The target is a lipocalin family protein from Flavobacterium sp.

Target sequence: MKSNLKKLFLIVTVCTTIIACSGGDDSSIVPLNQSENQLVGSWESLTTPHPNGNNNPNTYYRSFFTFRSDRTGINGFNEVISPVDQFSESNNIKWKATNTTITVTYEDNTEETGNYELLDANRLRGTFANGVVLTYTRQ

The site lies across several strands and their adjoining loops, and mixes aromatic and polar side chains with acidic ones. The binder is a nanobody (VHH) of 116 residues.

Starting design: QVQLVESGGGLVRTGGSLRLSCAASGSGVRIYQVKWYRQAPGLQREWIATITSNRPPKYASSVEGRFTGSRENEETVYLYLNNLEPEDTAVYYCEVLIPGPWQPYWGQGTQVTVSS

Predicted structure:
């Protein structure tokens, strides 16, 4: 989902109140900063043993994020409790980042901000507001 | 640190009703999704309901129409158990999923016992 969308949204946000903006085009898409460009993509955490799994290696839980260049994305999880009982759920998000933080807005309009560090191009370490630290790998 | 307490269980007769509570506390706690499970002695946990912020609840077929989940606020979700049958006897657990890490948090469970 990389995309030509990045190239299309040189931004109109500042024009909304100025007469020089004739425009009915929306969209005030703020361009991504350098840190945000590095975050675009899909990220999965290491698998975590599911609490109900009794050390069964086929019983697991995994967190994921997708950050898109249009500032939309997905945050969700996969879980497998038994061979025939598995769940997958995702939630649409909006996102933005600085060089040290990621802020995610969920569908109920609540925001979560966490600290992050890119360990390299393919590994992201996040520290969440509740103190949980996870490492994600780029997919 | 997140703490999670299920409560509201008890002994009721067949046909009775109970309201279970799943309450989370801790710094920065906001429940986005709760999954309810139950476990009868000797059996695996059974998923029975999912309550997600801004989405319709989902239910297992074994309880649909009898159980109703609702969100009270950012920290508390209820499960209303109606028309209880002896087969509903179990320890009931809620799994709370906090956005971001999506790590599960579980409490000690609350016992529901339905007598004939």
């Amino acid at each position: 989902m990389k995309s030509n969308l990045k190239k299309l949204f040189l931004i109109v946000t500042v024009c909304t109140t100025i007469i020089a903006c004739s425009g009915g085009d929306d969209s005030s898409i703020v361009p991504l900063n350098q840190s945000e460009n590095q975050l675009v993509g899909s990220w999965e955490s290491l698998t975590t043993p599911h609490p109900n799994g009794n050390n069964n290696p086929n019983t697991y839980y995994r967190s994921f994020f997708t950050f898109r260049s249009d500032r939309t994305g997905i945050n969700g999880f996969n879980e497998v409790i038994s061979p025939v009982d598995q769940f997958s759920e995702s939630n649409n998000i909006k996102w933005k980042a600085t060089n040290t933080t990621i802020t995610v807005t969920y569908e109920d309009n609540t925001e979560e901000t966490g600290n992050y560090e890119l360990l390299d191009a393919n590994r992201l370490r996040g520290t969440f507001a509740n103190g949980v630290v996870l490492t994600y790998t780029r997919q | 640190q997140v703490q999670l307490v299920e409560s509201g269980g008890g002994l009721v007769r067949t046909g009775g009703s109970l309201r279970l509570s799943c309450a989370a506390s801790g710094s920065g706690v906001r429940i986005y999704q709760v999954k309810w499970y139950r476990q009868a002695p000797g059996l695996q946990r059974e998923w029975i309901a999912t309550i997600t912020s801004n989405r319709p609840p989902k239910y297992a077929s074994s309880v649909e129409g009898r159980f109703t989940g609702s969100r009270e606020n950012e920290e508390t979700v209820y499960l209303y158990l109606n028309n209880l049958e002896p087969e509903d006897t179990a320890v009931y657990y809620c799994e709370v999923l906090i956005p971001g890490p999506w790590q599960p948090y579980w409490g000690q469970g609350t016992q529901v016992t339905v007598s004939s």

Residues are numbered sequentially along each chain, not by an antibody scheme. All structures and effects on binding described here are computed, not measured.

At the start, the binder's CDR3 meets target Tyr61, Asn75, Phe77, Tyr106 and Phe128. Salt bridges link binder Arg30 to target Asp108 and Glu112, binder Lys35 to target Glu79, and binder Arg55 to target Glu89. Each trial modifies the best design so far, called the working design, and is compared with it.

## Trial 1: Q33K

Q33K is predicted to give a poorer binder than the working design. Gln33, in the binder's CDR1, has no steady target contact to lose, and the lysine variant cannot be placed reliably, so the contacts do not explain the result. Gln33 stays.

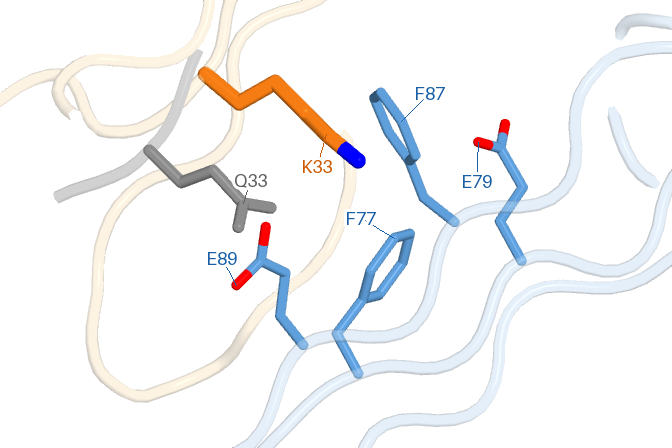
Q33K near target Phe77, Glu79 and Glu89, with the old side chain in gray, the new one in orange and target residues in blue. Here and below, any dashes link polar atoms that lie close in one sampled model; the text goes by what most predictions agree on, which may be fewer bonds.

## Trial 2: Y32I+L97F

The binder bearing Y32I+L97F is predicted to perform like the working design. In CDR1, Ile32 rests against target Glu89, where tyrosine had no stable partner. In CDR3, Phe97 retains leucine's packing against target Tyr61 and Phe77, suggesting that either hydrophobic side chain suits these rings. Small gains in CDR3 packing accompany a lost framework contact. Neither substitution is kept.

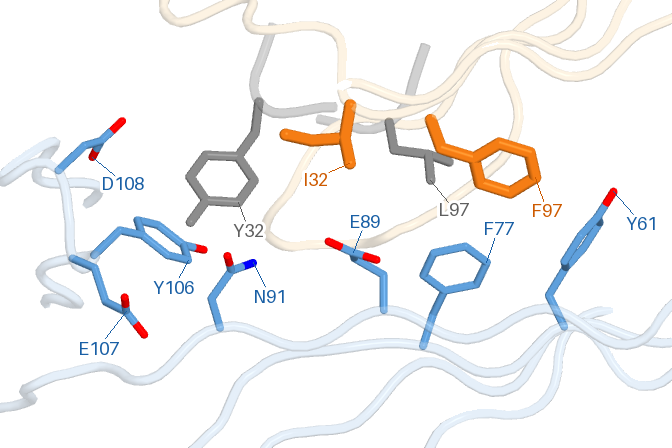
Y32I+L97F with target residues including Tyr61, Phe77 and Glu89.

## Trial 3: Q103D

Introduced into this binder, Q103D is a large predicted setback. Gln103 of CDR3 only grazes target Val132 and Leu134, and the variant has no dependable binding geometry. A likely cause is the cost of stripping water from a carboxylate beside hydrophobic residues, on an already acidic site. Gln103 is retained.

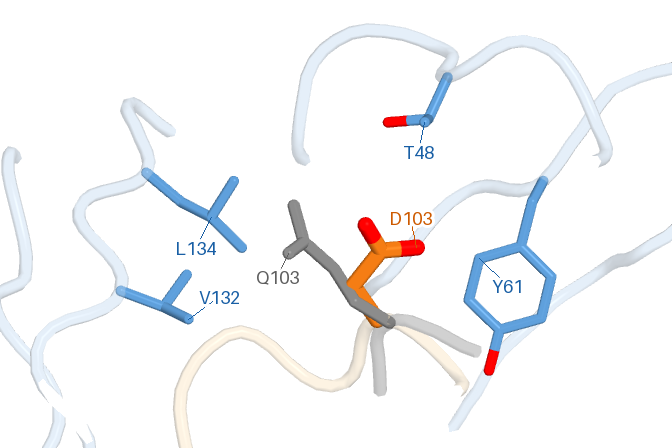
Q103D laid onto the earlier design's pose, beside target Tyr61, Val132 and Leu134.

## Trial 4: N54I+R55Y+P99A+P101L

The computed effect of N54I+R55Y+P99A+P101L is a large decrease in binding. In the binder's CDR2, Asn54 has no regular partner, but Arg55 pairs with target Glu89, a salt bridge tyrosine cannot form. In CDR3, Pro99 touches target Tyr106, and Pro101 meets target Phe128 and Val132. Replacing both prolines may loosen the loop, but the variant's placement is uncertain and no single substitution can be blamed. All are discarded.

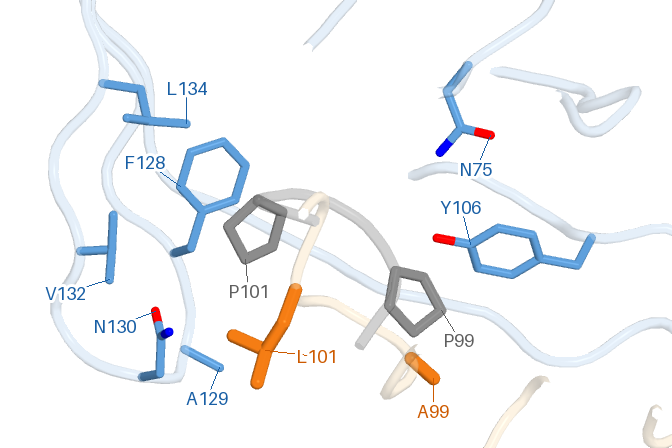
P99A+P101L with target residues including Tyr106, Phe128 and Val132.

## Trial 5: L97R

L97R is expected to make a far poorer binder. Binder Leu97 lies against target Tyr61 and Phe77, whereas the arginine variant finds no convincing fit. Since phenylalanine is tolerated here in trial 2, charge within a hydrophobic contact seems a likelier problem than size. Leu97 stays.

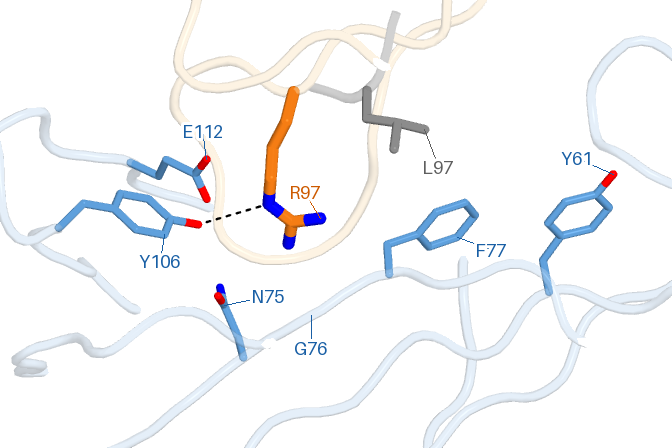
L97R near target Tyr61, Asn75, Phe77 and Tyr106.

## Trial 6: R55K+G100P

The binder bearing R55K+G100P is predicted to underperform the working design, and its contacts cannot be assigned. Lysine preserves the charge that binder Arg55 offers target Glu89. Binder Gly100, however, makes backbone hydrogen bonds to target Ser63, Asn75 and Tyr106, and proline both removes the amide hydrogen and restricts the backbone. G100P is thus the more plausible cause, though it is not tested alone. Neither substitution is carried forward.

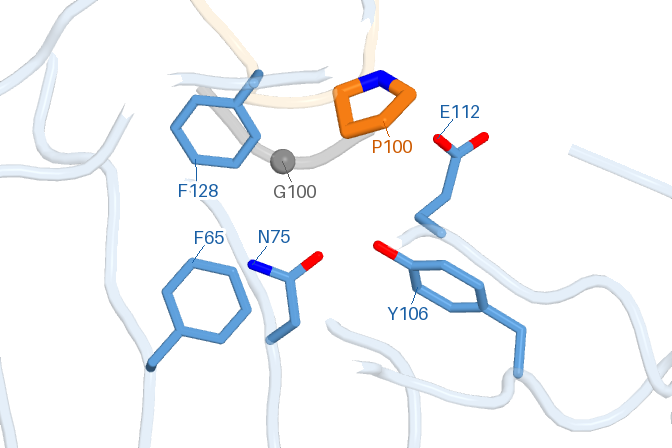
G100P among target Phe65, Asn75, Tyr106 and Phe128.

## Trial 7: L97K

L97K is a setback for predicted binding, though a smaller one than L97R. Again a charged side chain replaces the leucine facing target Tyr61 and Phe77, and no trustworthy complex emerges. This supports the inference that the position needs a nonpolar residue, and Leu97 remains.

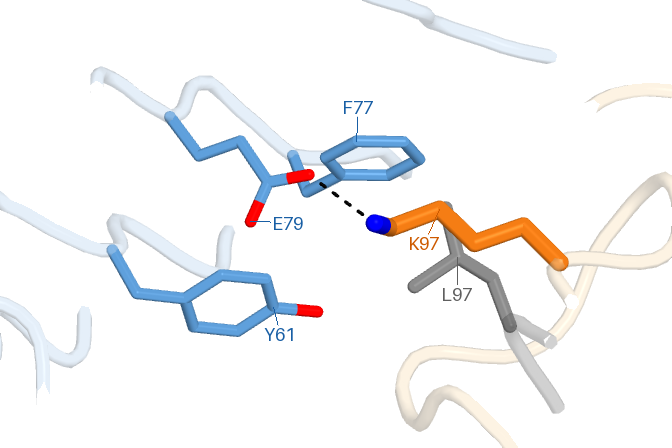
L97K beside target Tyr61, Phe77 and Glu79.

## Trial 8: Q33R+W102F

For Q33R+W102F, modelled binding increases. Binder Arg33 forms a salt bridge with target Glu89, which neutral glutamine could not. Binder Trp102 lay against target Ser63, Gly76 and Phe77 and hydrogen bonded to Asn75. The smaller Phe102 contacts target Asn75, Asn91 and Tyr106, while its backbone hydrogen bonds to target Tyr61 and Asn75.

The binder also shifts: its Lys35 moves from target Glu79 to Glu89, and its Arg55 from target Glu89 to Glu107. The gain cannot be assigned to either substitution alone, and both enter the working design.

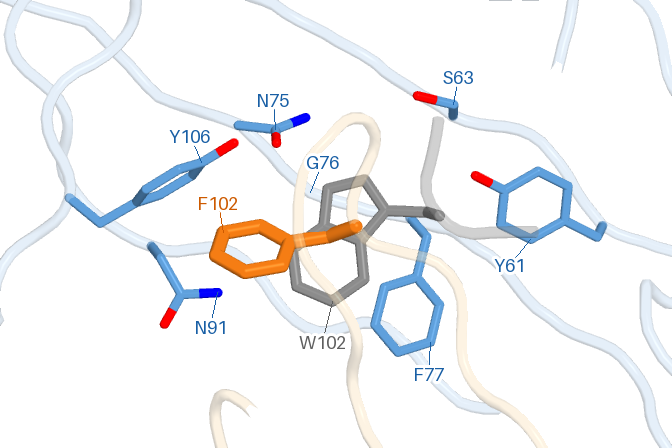
W102F with target residues including Tyr61, Asn75, Phe77 and Asn91.

## Trial 9: S53N+R55Y+P101K+Q103D

S53N+R55Y+P101K+Q103D is predicted to yield a far poorer binder. In the working design's CDR2, Ser53 hydrogen bonds to target Asp108, and Arg55 pairs with target Glu107. In CDR3, Pro101 contacts target Phe128, Val132 and Leu134, and Gln103 contacts target Pro51, Tyr61 and Val132. The variant's position is unresolved, but losing a salt bridge and putting charges against largely nonpolar surfaces could each contribute. The set is dropped.

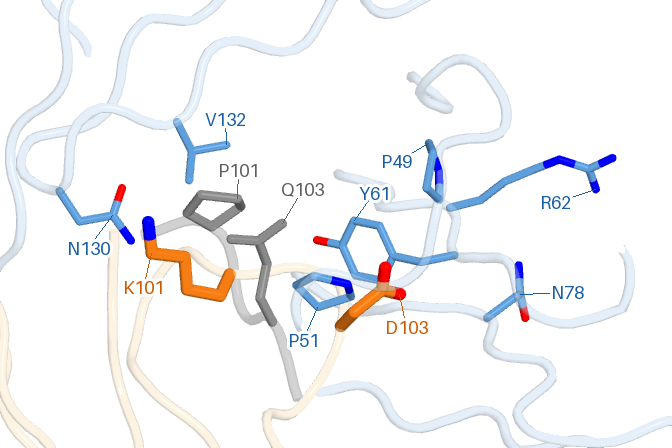
P101K+Q103D laid onto the earlier design's pose, near target Pro51, Tyr61 and Val132.

## Trial 10: R30S

The binder bearing R30S falls far below the working design in the prediction. Arg30 of CDR1 forms a salt bridge with target Asp108, and both hydrogen bonds to and leans on target Thr110. Serine has neither the charge nor the reach, and the variant lacks a well-defined pose. Arg30 appears to be an anchor and is kept.

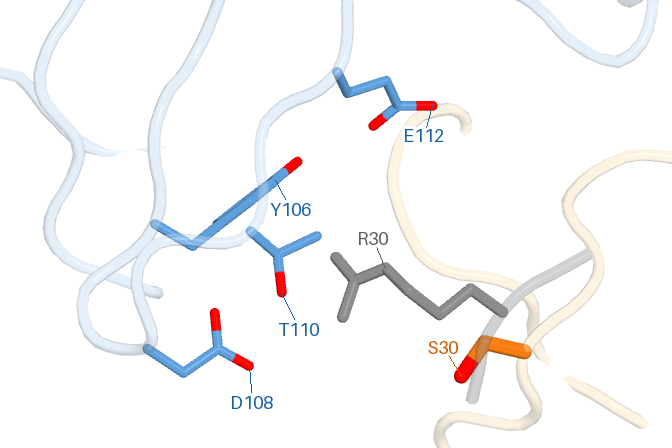
R30S near target Asp108, Thr110 and Glu112.

## Trial 11: P101S

Introduced alone, P101S is a large setback for computed binding. The ring of binder Pro101 sits against target Phe128, Val132 and Leu134, while no reliable contacts can be given for serine. Proline probably supplies both a nonpolar surface and a constrained bend in CDR3, consistent with the losses in the combinations carrying leucine or lysine here. Pro101 stays.

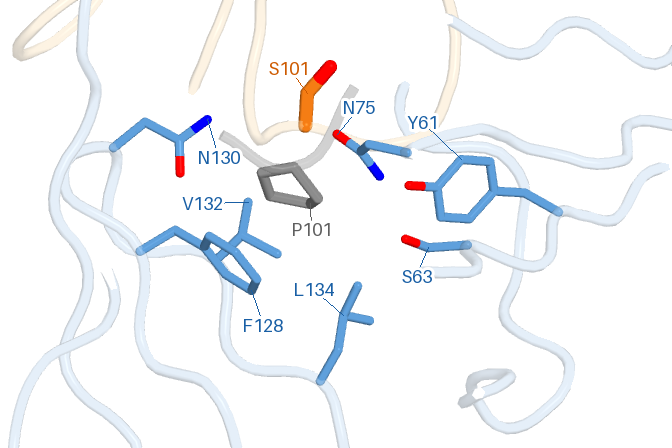
P101S laid onto the earlier design's pose, beside target Phe128, Val132 and Leu134.

## Trial 12: P99Y

The predicted effect of P99Y is an increase in binding. Like proline, binder Tyr99 contacts target Tyr106, but it offers a broader, aromatic face and a freer backbone. The pose shifts, so that binder Val2 touches target Asn130, binder Ser27 forms a backbone-to-backbone hydrogen bond with that residue, and binder Tyr32 moves from target Asp108 to Phe77.

Binder Arg33 and Lys35 lose their bridges to target Glu89, which pairs again with binder Arg55. The benefit may come from this reseating as much as from the aromatic contact. Tyr99 joins the working design.

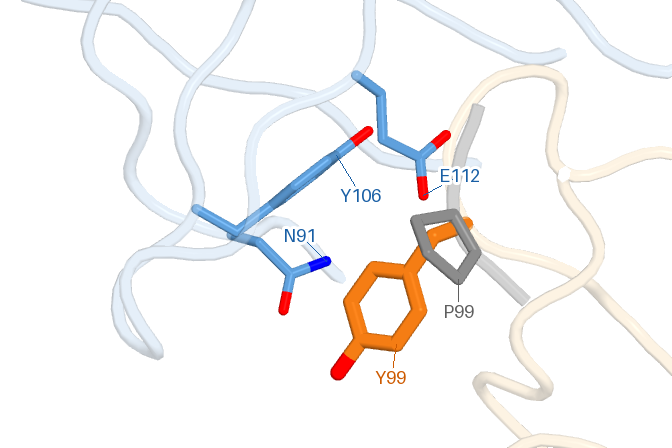
P99Y with target Asn91, Tyr106 and Glu112.

## Trial 13: R55K

R55K is expected to leave binding on par with the working design. Lysine reproduces the salt bridge from binder Arg55 to target Glu89, suggesting that either positive side chain serves at this CDR2 position. Arg55 is retained.

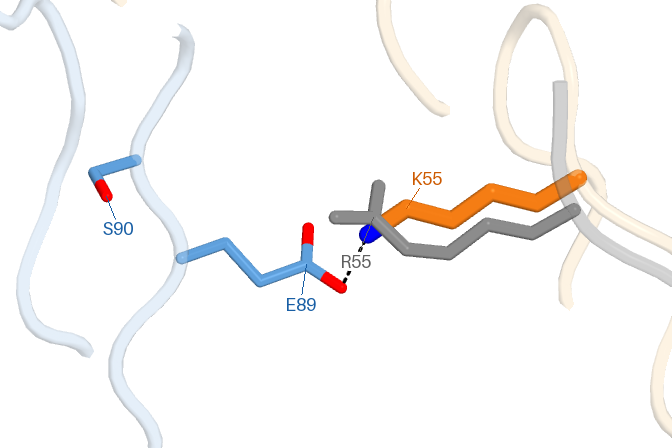
R55K beside target Glu89 and Ser90.

## Trial 14: E95V

The binder bearing E95V is modelled to perform like the working design. Glu95 of CDR3 packs against and hydrogen bonds to target Tyr61, but lies near the like charge of target Glu79. Valine makes no lasting contact, so relief of repulsion may offset the lost interactions. The pose also moves, restoring the bridge from binder Arg33 to target Glu89 while giving up contacts with target Asn130 and Asp108. Glu95 stays.

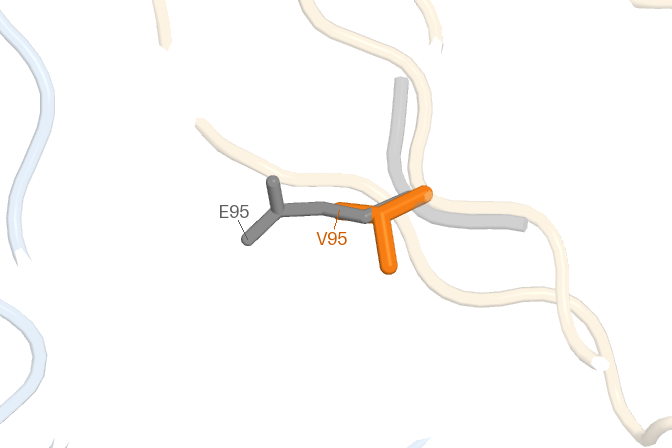
E95V with the old binder laid onto the new pose and no target residue close enough to draw.

## Trial 15: S27N

Introduced into CDR1, S27N is neutral for predicted binding. Asparagine keeps serine's backbone hydrogen bond to target Asn130 and adds a bond to the backbone of target Ala129. Such a bond may gain little because it replaces one with water. The substitution is not adopted.

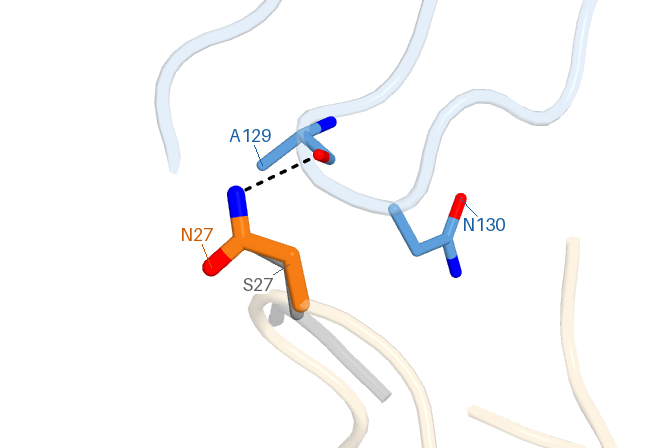
S27N next to target Ala129 and Asn130.

## Trial 16: R33K+S53K+R55K+Q103V

With R33K+S53K+R55K+Q103V, computed binding increases. Binder Arg33 contacted target Tyr61, Phe77 and Glu79, whereas Lys33 pairs with target Glu89. Binder Lys53 forms a salt bridge with target Asp108, where serine no longer had a steady partner, and binder Lys55 maintains the bridge to target Glu89.

In CDR3, Val103 gives up glutamine's hydrogen bond to target Thr48 but packs against target Thr47 as well as Leu134. Binder Glu95 also ceases to sit close to target Glu79. Better charge pairing and nonpolar packing may both help, although their shares cannot be separated. Lys33, unfavorable alone in trial 1, is accommodated in this setting. All four substitutions are kept.

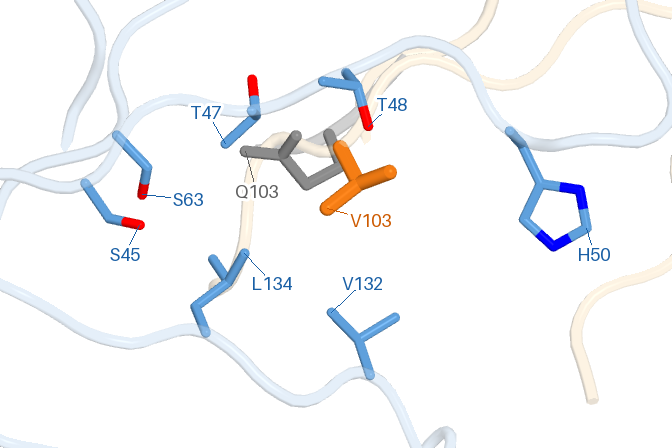
Q103V with target residues including Thr47, Thr48 and Leu134.

## The resulting design

The best design is that of trial 16, predicted to bind far better than the start and modelled with a confident interface. It differs from the starting sequence by Q33K+S53K+R55K+P99Y+W102F+Q103V.

Final design: QVQLVESGGGLVRTGGSLRLSCAASGSGVRIYKVKWYRQAPGLQREWIATITKNKPPKYASSVEGRFTGSRENEETVYLYLNNLEPEDTAVYYCEVLIYGPFVPYWGQGTQVTVSS

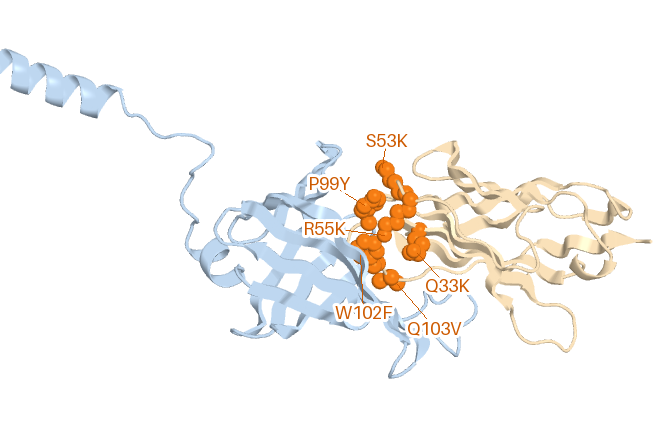
The final complex, with the target in pale blue, the binder in pale orange and side chains that differ from the start as orange spheres.

## What the target wants from a binder

The predictions favor a largely nonpolar CDR3. Binder position 97 suits leucine, or apparently phenylalanine, against target Tyr61 and Phe77, and position 99 does better with tyrosine than proline against target Tyr106. Binder Gly100 supplies backbone hydrogen bonds to target Asn75 and Tyr106, and binder Pro101 fits against target Phe128 and Val132. Binder Phe102 and Val103 complete this surface, although each is supported only in combination.

In CDR1 and CDR2, the predictions favor positive side chains that reach the target's acids. Binder Arg30, paired with target Asp108 and Glu112, has the clearest support. Binder Lys35 meets target Glu79, binder Lys53 meets target Asp108, and binder positions 33 and 55 meet target Glu89, with lysine and arginine about equal at 55.

The predictions disfavor positive charge at binder position 97, aspartate at 103, serine at 30 or 101 and, less certainly, proline at 100. Even on this acidic site, added positive charge is not automatically useful: it appears to help only where it can reach a carboxylate and leave the hydrophobic contacts intact.